# Side-chain choices in a nanobody against the anti-sigma F factor antagonist

The starting design is a nanobody whose three binding loops, CDR1, CDR2 and CDR3, rest on a largely helical face of the anti-sigma F factor antagonist. All structures and outcomes here are computed, and none has been confirmed by experiment.

Target sequence: MKIEFQKKSSALIVKIQGEIDHHCAAIIREKIEKEYQKSDTKNLVFDFEFVTFMDSSGIGMVIGRYKNVLAYGGKTAVVNANEKVSKIFQMAGMQKIIPQYQSVAEALQQMGGVKNAV

Starting nanobody: QVQLQESGGGLVQPGGSLTLSCAASGYTDDLFSMGWFRQAPGKENEGVAAILTFTDITTYADSVKGRFTISRDNAKDTVYLRMNSLKPEDTAIYYCASNVFLGSLSSNAAYWGQGTQVTVSS

In silico complex, binder last:
């Protein structure tokens, strides 16, 4: 499992490679929390292009970041999920609160607009 | 680490009612759902009901629809299963579970409670 960060347009882009399961979910959470606070960004985008597997621990990690980001007035999105990962999101009902897009550029475009205090 | 604590089980007559509760504690920020499973003697574990933690979207097993209601208390990370019109076939150990996939009421829940016995008998 590898994790990389990029800042774009007041969003933190989180690229994860490999499997997101109970072995690494807490580690990923801690790294994102640290980088999110350090980067002074508002929005969060998960780039799942190279995510090969996700279980309920991975879903829990994503919702935890969504809750944290929301507390600061930010939005969360997922991009580039394969069919398997996208189906797991649907089974968990996550599409109701975290939109999926086909690219980082699309996500950033859709996340523009609402000004919030932070 | 999430800990789940069930309560409210017991003995009840057919046609009676019980309400089970499940309180989640520990690191609950990663909870996206909570739900109930049951295992009757000699039977496989089956999903009963589940609810999302951020929206009040619910799902039920067909065998309990119209009789059981799942709800949550926003203030306490607690879910309830109100069981009405209980039948002998509802006799089982009921388990609280977290991060249940609502689409199928089946799967690999992340955390489980210890279980509470519900017995429906004359």
């Amino acid at each position: 499992m590898k994790i990389e960060f990029q800042k774009k347009s007041s969003a933190l882009i989180v690229k994860i490679q490999g499997e997101i399961d109970h072995h690494c979910a807490a580690i990923i959470r801690e790294k994102i929390e640290k980088e999110y606070q350090k980067s002074d960004t508002k929005n969060l985008v998960f780039d799942f292009e190279f995510v090969t597997f996700m279980d309920s621990s991975g879903i829990g990690m994503v919702i935890g970041r969504y809750k944290n980001v929301l507390a600061y007035g930010g939005k969360t999105a997922v991009v580039n999920a394969n069919e398997k990962v996208s189906k797991i999101f649907q089974m968990a009902g996550m599409q109701k609160i975290i939109p999926q897009y086909q690219s980082v550029a699309e996500a950033l475009q859709q996340m523009g607009g609402v000004k919030n205090a932070v | 680490q999430v800990q789940l604590q069930e309560s409210g089980g017991g003995l009840v007559q057919p046609g009676g009612s019980l309400t089970l509760s499940c309180a989640a504690s520990g690191y609950t920020d990663d909870l996206f759902s909570m739900g109930w499973f049951r295992q009757a003697p000699g039977k496989e574990n089956e999903g009963v009901a589940a609810i999302l933690t951020f929206t009040d979207i619910t799902t039920y097993a067909d065998s309990v629809k119209g009789r059981f209601t799942i709800s949550r208390d926003n203030a306490k990370d607690t879910v309830y299963l109100r069981m009405n019109s209980l039948k002998p076939e509802d006799t089982a150990i009921y388990y609280c579970a977290s991060n249940v996939f609502l689409g199928s009421l089946s799967s690999n829940a992340a955390y489980w409670g210890q279980g509470t016995q519900v017995t429906v008998s004359s």

Residues are numbered sequentially along each chain, not by an antibody convention. The nanobody's Phe32 and Phe101 cover neighboring, mostly nonpolar patches that share the target's Ser56 and Ala92. CDR1 also forms hydrogen bonds to the target's Arg65 and Lys67, CDR2 reaches its Lys96 and Ile97, and the CDR3 backbone pairs with that of its Met91.

Each candidate carries nanobody substitutions made on the reference, the best design so far. They are carried forward only if the candidate becomes the new reference.

## 1. D29R and A109H

Asp29 in CDR1 hydrogen-bonds through its backbone to the target's Lys67, while Ala109 in CDR3 grazes the target's Ser56. With arginine and histidine in their places, predicted binding is weaker. No reliable pose emerges. Arginine may be unwelcome beside the positive lysine, but the two effects cannot be separated.

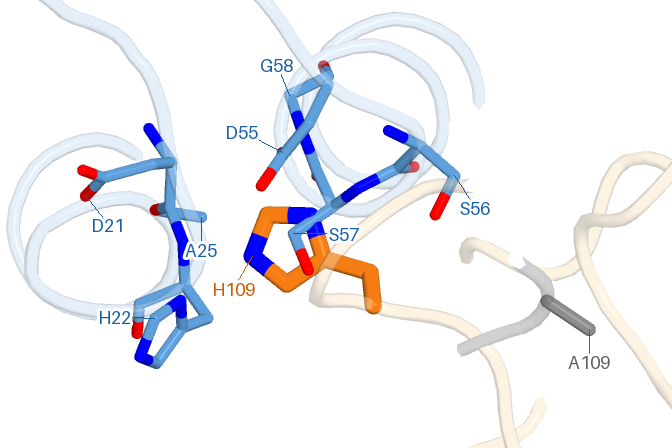
A109H overlaid on the reference pose near the target's His22, Asp55 and Ser56, with the old side chain gray, the new one orange and target residues blue. Dashes in these pictures mark polar contacts in a single prediction; the text follows the consensus of the predictions, so the two can differ.

## 2. F32R and L52I

Phe32 in CDR1 lies against the target's Ser56, Ile59, Ile63, Ala92 and Met94; Leu52 in CDR2 only brushes its Ala92 and Gly93. This candidate is expected to be a much weaker binder. Its placement is uncertain, though burying a charge in a nonpolar patch is a plausible cause.

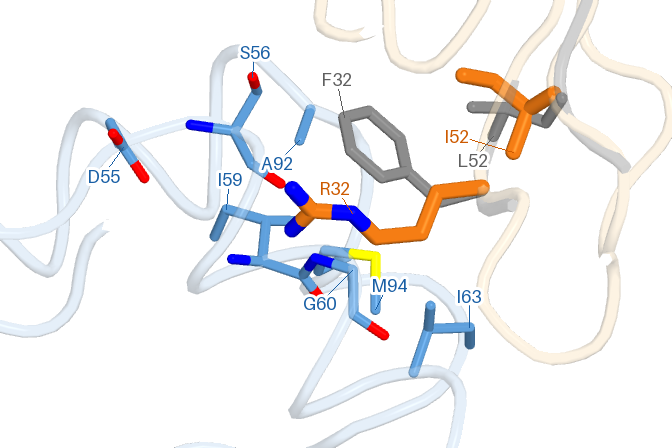
F32R and L52I overlaid on the reference pose, with the target's Ile59, Ile63, Ala92 and Met94.

## 3. F101W

Phe101 in CDR3 sits among the target's Ser56, Ile88, Met91 and Ala92. Predicted binding is weaker with tryptophan. The pose is unresolved, but the larger double ring may fit this space poorly.

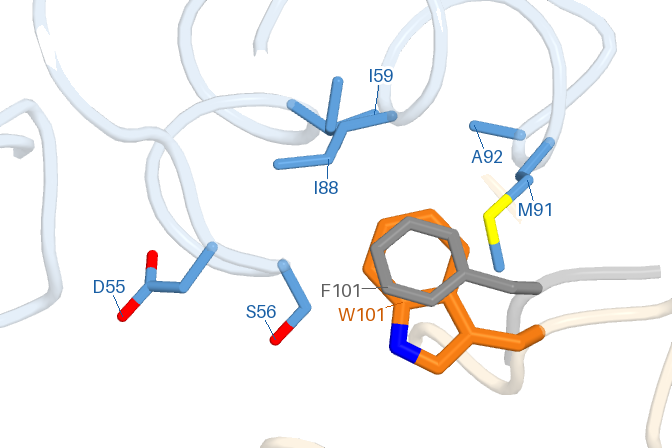
F101W beside the target's Ser56, Ile88, Met91 and Ala92.

## 4. N99T

Asn99 in CDR3 makes only glancing contact with the target's Ser56 and Gly60. Threonine gives much weaker predicted binding and no dependable pose. Such light contacts do not explain the loss; asparagine may help shape the loop.

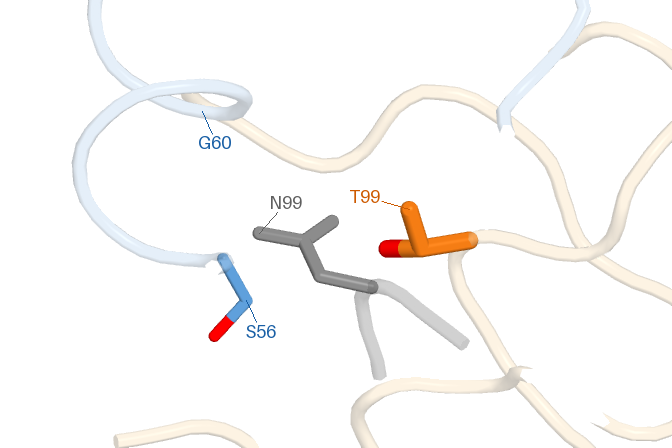
N99T near the target's Ser56 and Gly60.

## 5. D29G

This substitution removes the side chain of Asp29, whose backbone bonds to the target's Lys67. The candidate is expected to be a weaker binder, and its position is uncertain. Glycine could make the same bond, but its flexibility may loosen CDR1.

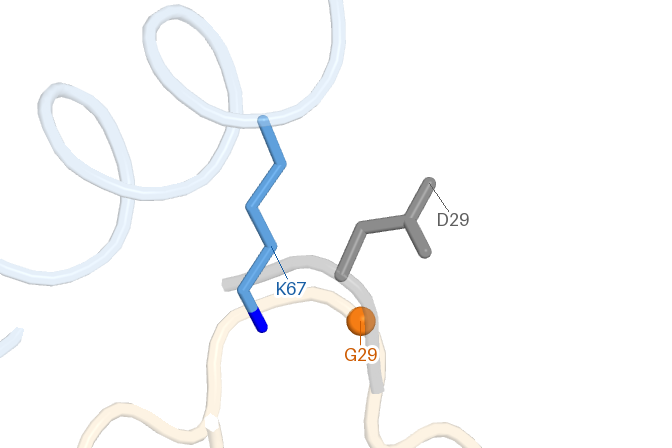
D29G beside the target's Lys67.

## 6. T53R

Thr53 in CDR2 lies at the edge of contact with the target's Lys67. With arginine here, predicted binding is weaker. There is no trustworthy pose to inspect, although repulsion between the positive side chains would fit the result.

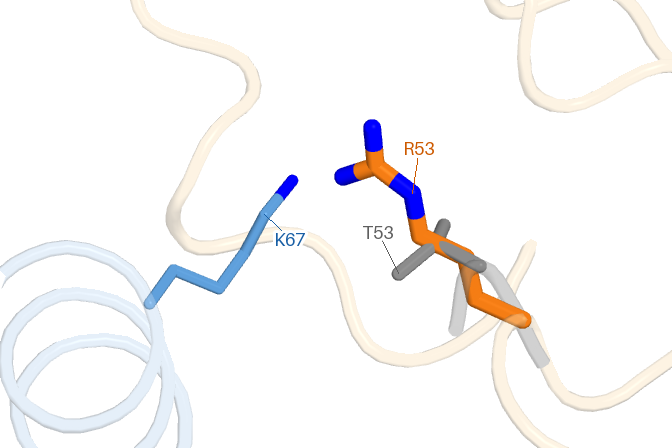
T53R beside the target's Lys67.

## 7. F32M

Methionine replaces the Phe32 ring on the patch around the target's Ile59, Ile63 and Met94. Predicted binding becomes much weaker, and the pose is uncertain. Since methionine is also nonpolar, the patch probably needs more than hydrophobicity alone.

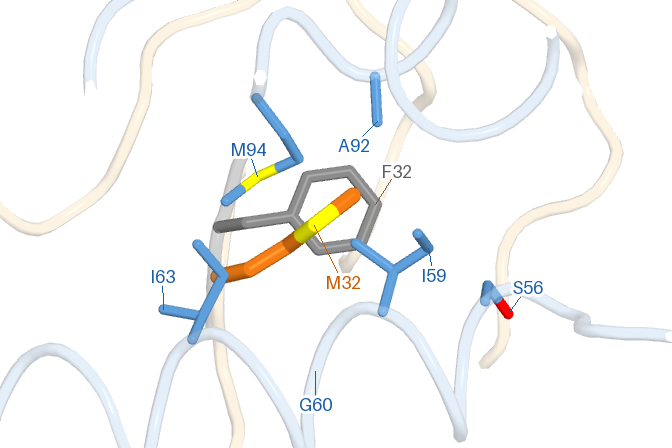
F32M among the target's Ile59, Ile63, Ala92 and Met94.

## 8. L52G and T55Q

Both CDR2 residues touch the target lightly, Leu52 at its Ala92 and Gly93 and Thr55 at its Ile97. The pair of substitutions yields what is expected to be a much weaker binder, with no settled placement. Losing leucine may deprive the loop of support, but glutamine could also contribute.

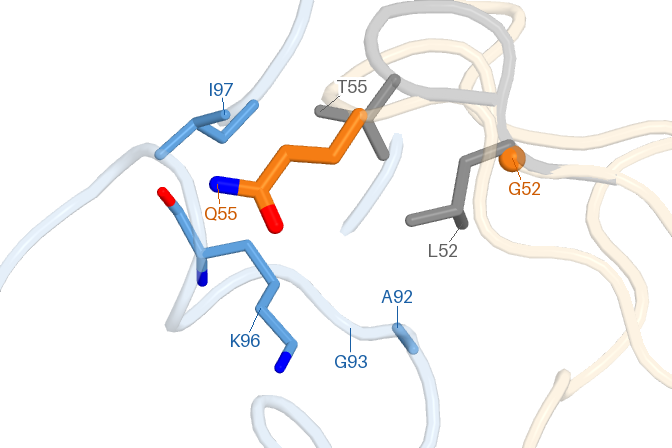
L52G and T55Q overlaid on the reference pose, with the target's Ala92, Gly93, Lys96 and Ile97.

## 9. L31I and G103R

Leu31 in CDR1 bonds through its backbone to the target's Lys67, and Gly103 in CDR3 bonds backbone to backbone with the target's Met91. Predicted binding is much weaker for this candidate, which lacks a reliable pose. Either the branching of isoleucine or the bulk of arginine might disturb these close approaches.

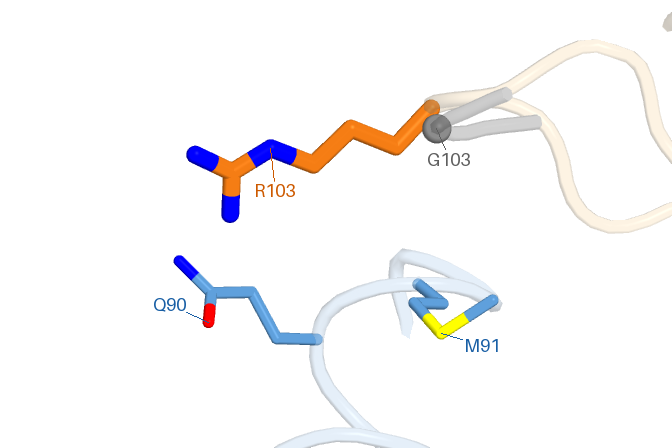
G103R near the target's Gln90 and Met91.

## 10. L31Y and L102I

Here Leu31, bonded to the target's Lys67, changes along with Leu102, whose backbone pairs with the target's Met91. The result is much weaker predicted binding. The pose is uncertain, and neither substitution can be singled out. Side chains can influence loop shape even where the backbone makes the contact.

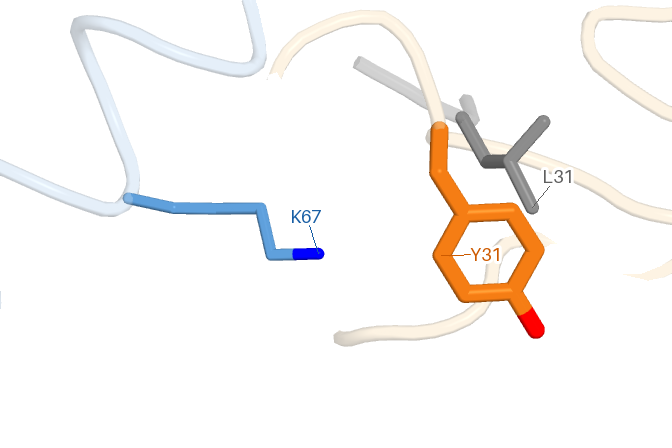
L31Y beside the target's Lys67.

## 11. F32L

Leucine takes the place of Phe32 against the target's Ile59, Ile63, Ala92 and Met94. This candidate is expected to be a much weaker binder and has no dependable pose. Together with the methionine result, this suggests that the patch needs the broad, flat surface of an aromatic ring.

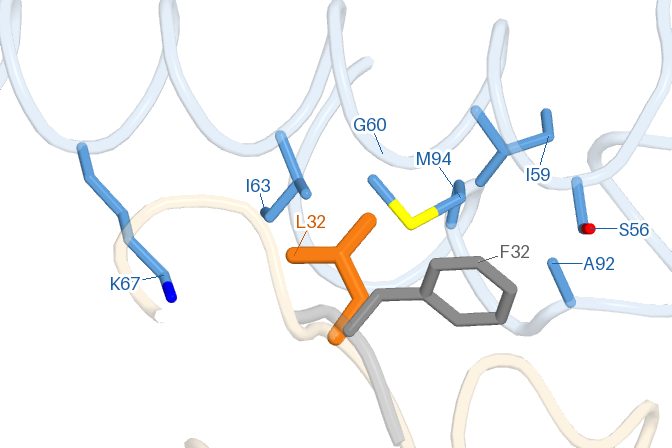
F32L overlaid on the reference pose, with the target's Ile59, Ile63, Ala92 and Met94.

## 12. Y27E and A110T

Tyr27 in CDR1 rests on the target's Arg29 and hydrogen-bonds to its Arg65, while Ala110 in CDR3 skims its Ser56. Predicted binding is weaker after the two substitutions.

Thr110 gains a hydrogen bond to the target's Ser56, but Glu27 holds no lasting contact, and the nanobody's Phe32 loses the target's Ile63. A negative charge near arginines apparently does not replace the tyrosine ring, though the threonine's share is unknown.

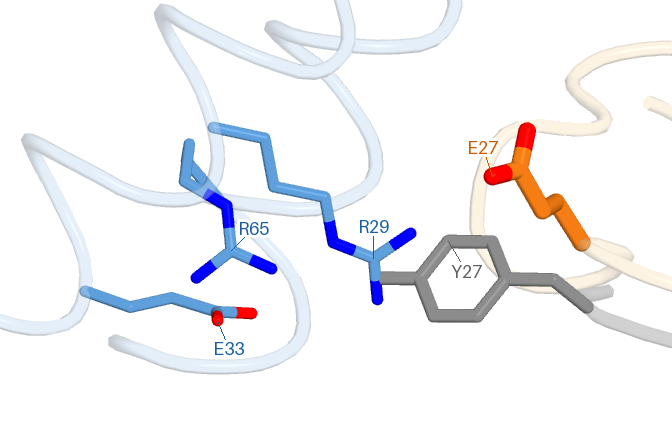
Y27E near the target's Arg29, Glu33 and Arg65.

## 13. D29H

Histidine replaces Asp29, which engages the target's Lys67 only through its backbone. Predicted binding is stronger, and this candidate becomes the reference.

His29 keeps that bond, lies against the target's Gly64 and Lys67, and hydrogen-bonds to its Asn68 and the backbone of Gly64. The nanobody's Asp30 also gains a salt bridge to the target's Arg65. Glycine leaves a helix surface exposed, which probably suits a small ring able both to pack and to form hydrogen bonds.

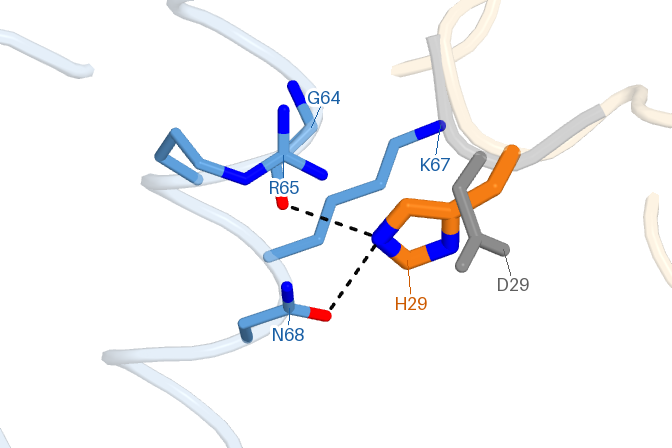
D29H beside the target's Gly64, Arg65, Lys67 and Asn68.

## 14. F54I

In the current reference, Phe54 of CDR2 contacts the target's Ile63, Gly93, Met94 and Ile97. The isoleucine candidate is expected to be a stronger binder and takes over as the reference.

Ile54 lies against the target's Ile63, Tyr66, Lys67 and Ile97. The nanobody's Phe32 and Leu52 now both reach the target's Met94, and its Gly103 regains the backbone bond to the target's Met91. The smaller side chain seems to let its neighbors settle closer.

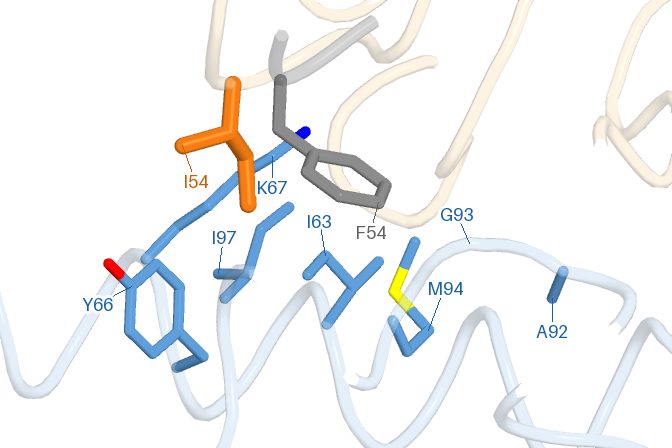
F54I among the target's Ile63, Tyr66, Lys67, Met94 and Ile97.

## 15. L31Y and F101V

Leu31 supplies a backbone bond to the target's Lys67, and Phe101 covers the target's Ser56, Ile88, Met91 and Ala92. With tyrosine and valine, predicted binding is much weaker.

Tyr31 preserves the bond, but Val101 reaches only Met91, and the nanobody's Leu52 loses the target's Met94. Valine is probably too small for the patch, although L31Y appeared in candidate 10 and may share responsibility.

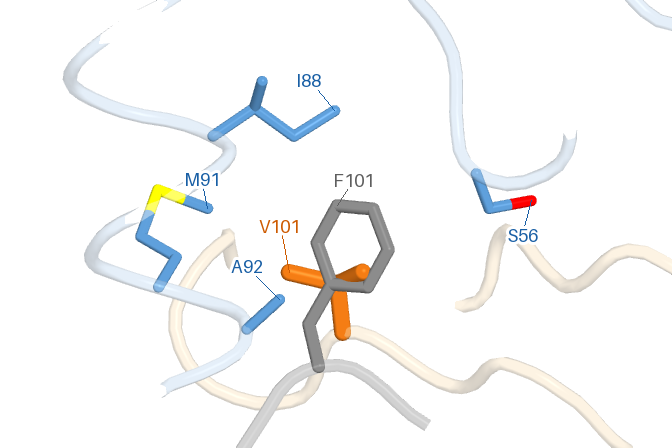
F101V beside the target's Ser56, Ile88, Met91 and Ala92.

## 16. H29F and I54F

His29 engages the target's Gly64, Lys67 and Asn68, while Ile54 contacts its Ile63, Tyr66, Lys67 and Ile97. Phenylalanine at both positions is expected to make a much weaker binder.

Phe29 still packs and keeps its backbone bond, but its ring cannot form histidine's hydrogen bonds. Phe54 turns back toward the target's Gly93 and Met94. The nanobody's Phe101 gains the target's Ile59, yet the Asp30 salt bridge disappears, Phe32 loses the target's Ile63, and Leu52 loses its Met94 contact. Both substitutions probably contribute, as each removes a residue favored earlier.

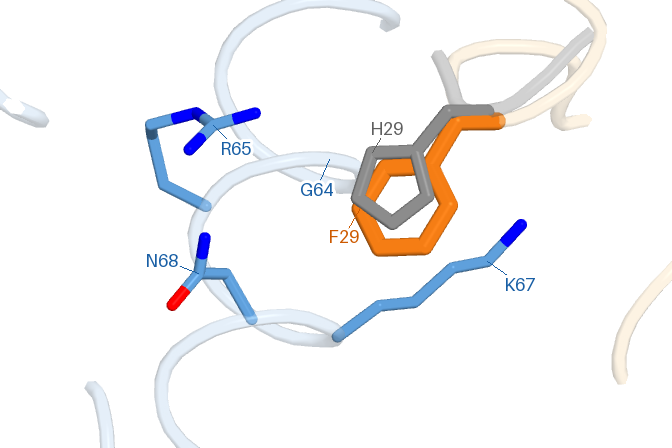
H29F beside the target's Gly64, Arg65, Lys67 and Asn68.

## 17. G103A and S104N

Gly103 pairs with the backbone of the target's Met91, which the neighboring Ser104 only grazes. This time predicted binding is stronger, and both substitutions enter the reference.

Ala103 keeps the backbone bond and adds packing against Met91, whereas Asn104 remains peripheral. A methyl group may add contact without the crowding that arginine could cause, but alanine's effect is not isolated.

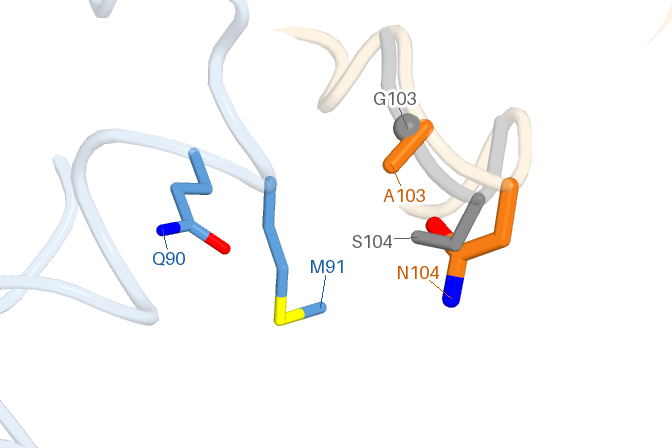
G103A and S104N near the target's Gln90 and Met91.

## 18. S107V and A109L

Neither Ser107 nor Ala109 in CDR3 holds a persistent target contact in the current reference. With valine and leucine, the candidate is expected to be a stronger binder, and it becomes the reference.

Val107 still has no stable contact. Leu109 rests on the target's His22 and bonds through its backbone to the target's Ser56, whose own backbone gains a hydrogen bond from the nanobody's Asn108. Leucine plausibly anchors this stretch, though valine may help indirectly.

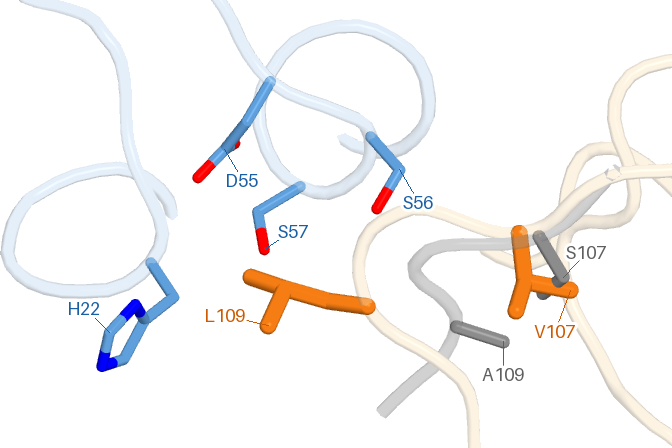
S107V and A109L near the target's His22, Asp55, Ser56 and Ser57.

## The best design and what the target favors

Candidate 18 is the best overall, carrying D29H, F54I, G103A, S104N, S107V and A109L. Its predicted binding is much stronger than that of the starting design, and its interface is modelled with confidence.

Final nanobody: QVQLQESGGGLVQPGGSLTLSCAASGYTHDLFSMGWFRQAPGKENEGVAAILTITDITTYADSVKGRFTISRDNAKDTVYLRMNSLKPEDTAIYYCASNVFLANLSVNLAYWGQGTQVTVSS

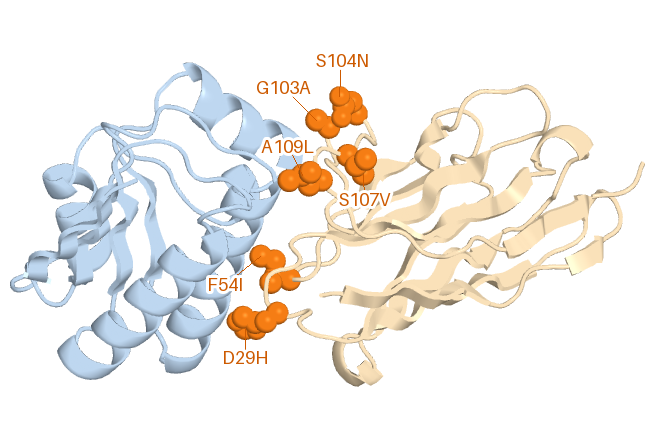
The final complex, with the target pale blue, the nanobody pale orange and side chains that differ from the start as orange spheres.

The predictions favor a nonpolar core built on the nanobody's Phe32, against the target's Ile59, Ile63 and Met94, and Phe101, against its Ile88 and Met91. Beside them, position 54 does better with compact isoleucine than with phenylalanine.

At the rim, they favor a ring capable of hydrogen bonding at nanobody position 29, where histidine meets the target's Gly64 and Asn68. Tyr27 and Asp30 complement the target's Arg29 and Arg65. In CDR3, the favored design pairs the backbones of Leu102 and the small Ala103 with the target's Met91 and extends Leu109 to its His22, although the alanine and Leu109 each arrive with a second substitution.

The predictions argue against nonaromatic side chains at nanobody position 32, larger or smaller ones at 101, arginine near the target's Lys67, and glycine at nanobody positions 29 or 52, with less certainty where substitutions come in pairs. They also favor keeping the nanobody's Leu31 and Asn99, which may support the loops despite offering the target little side-chain contact.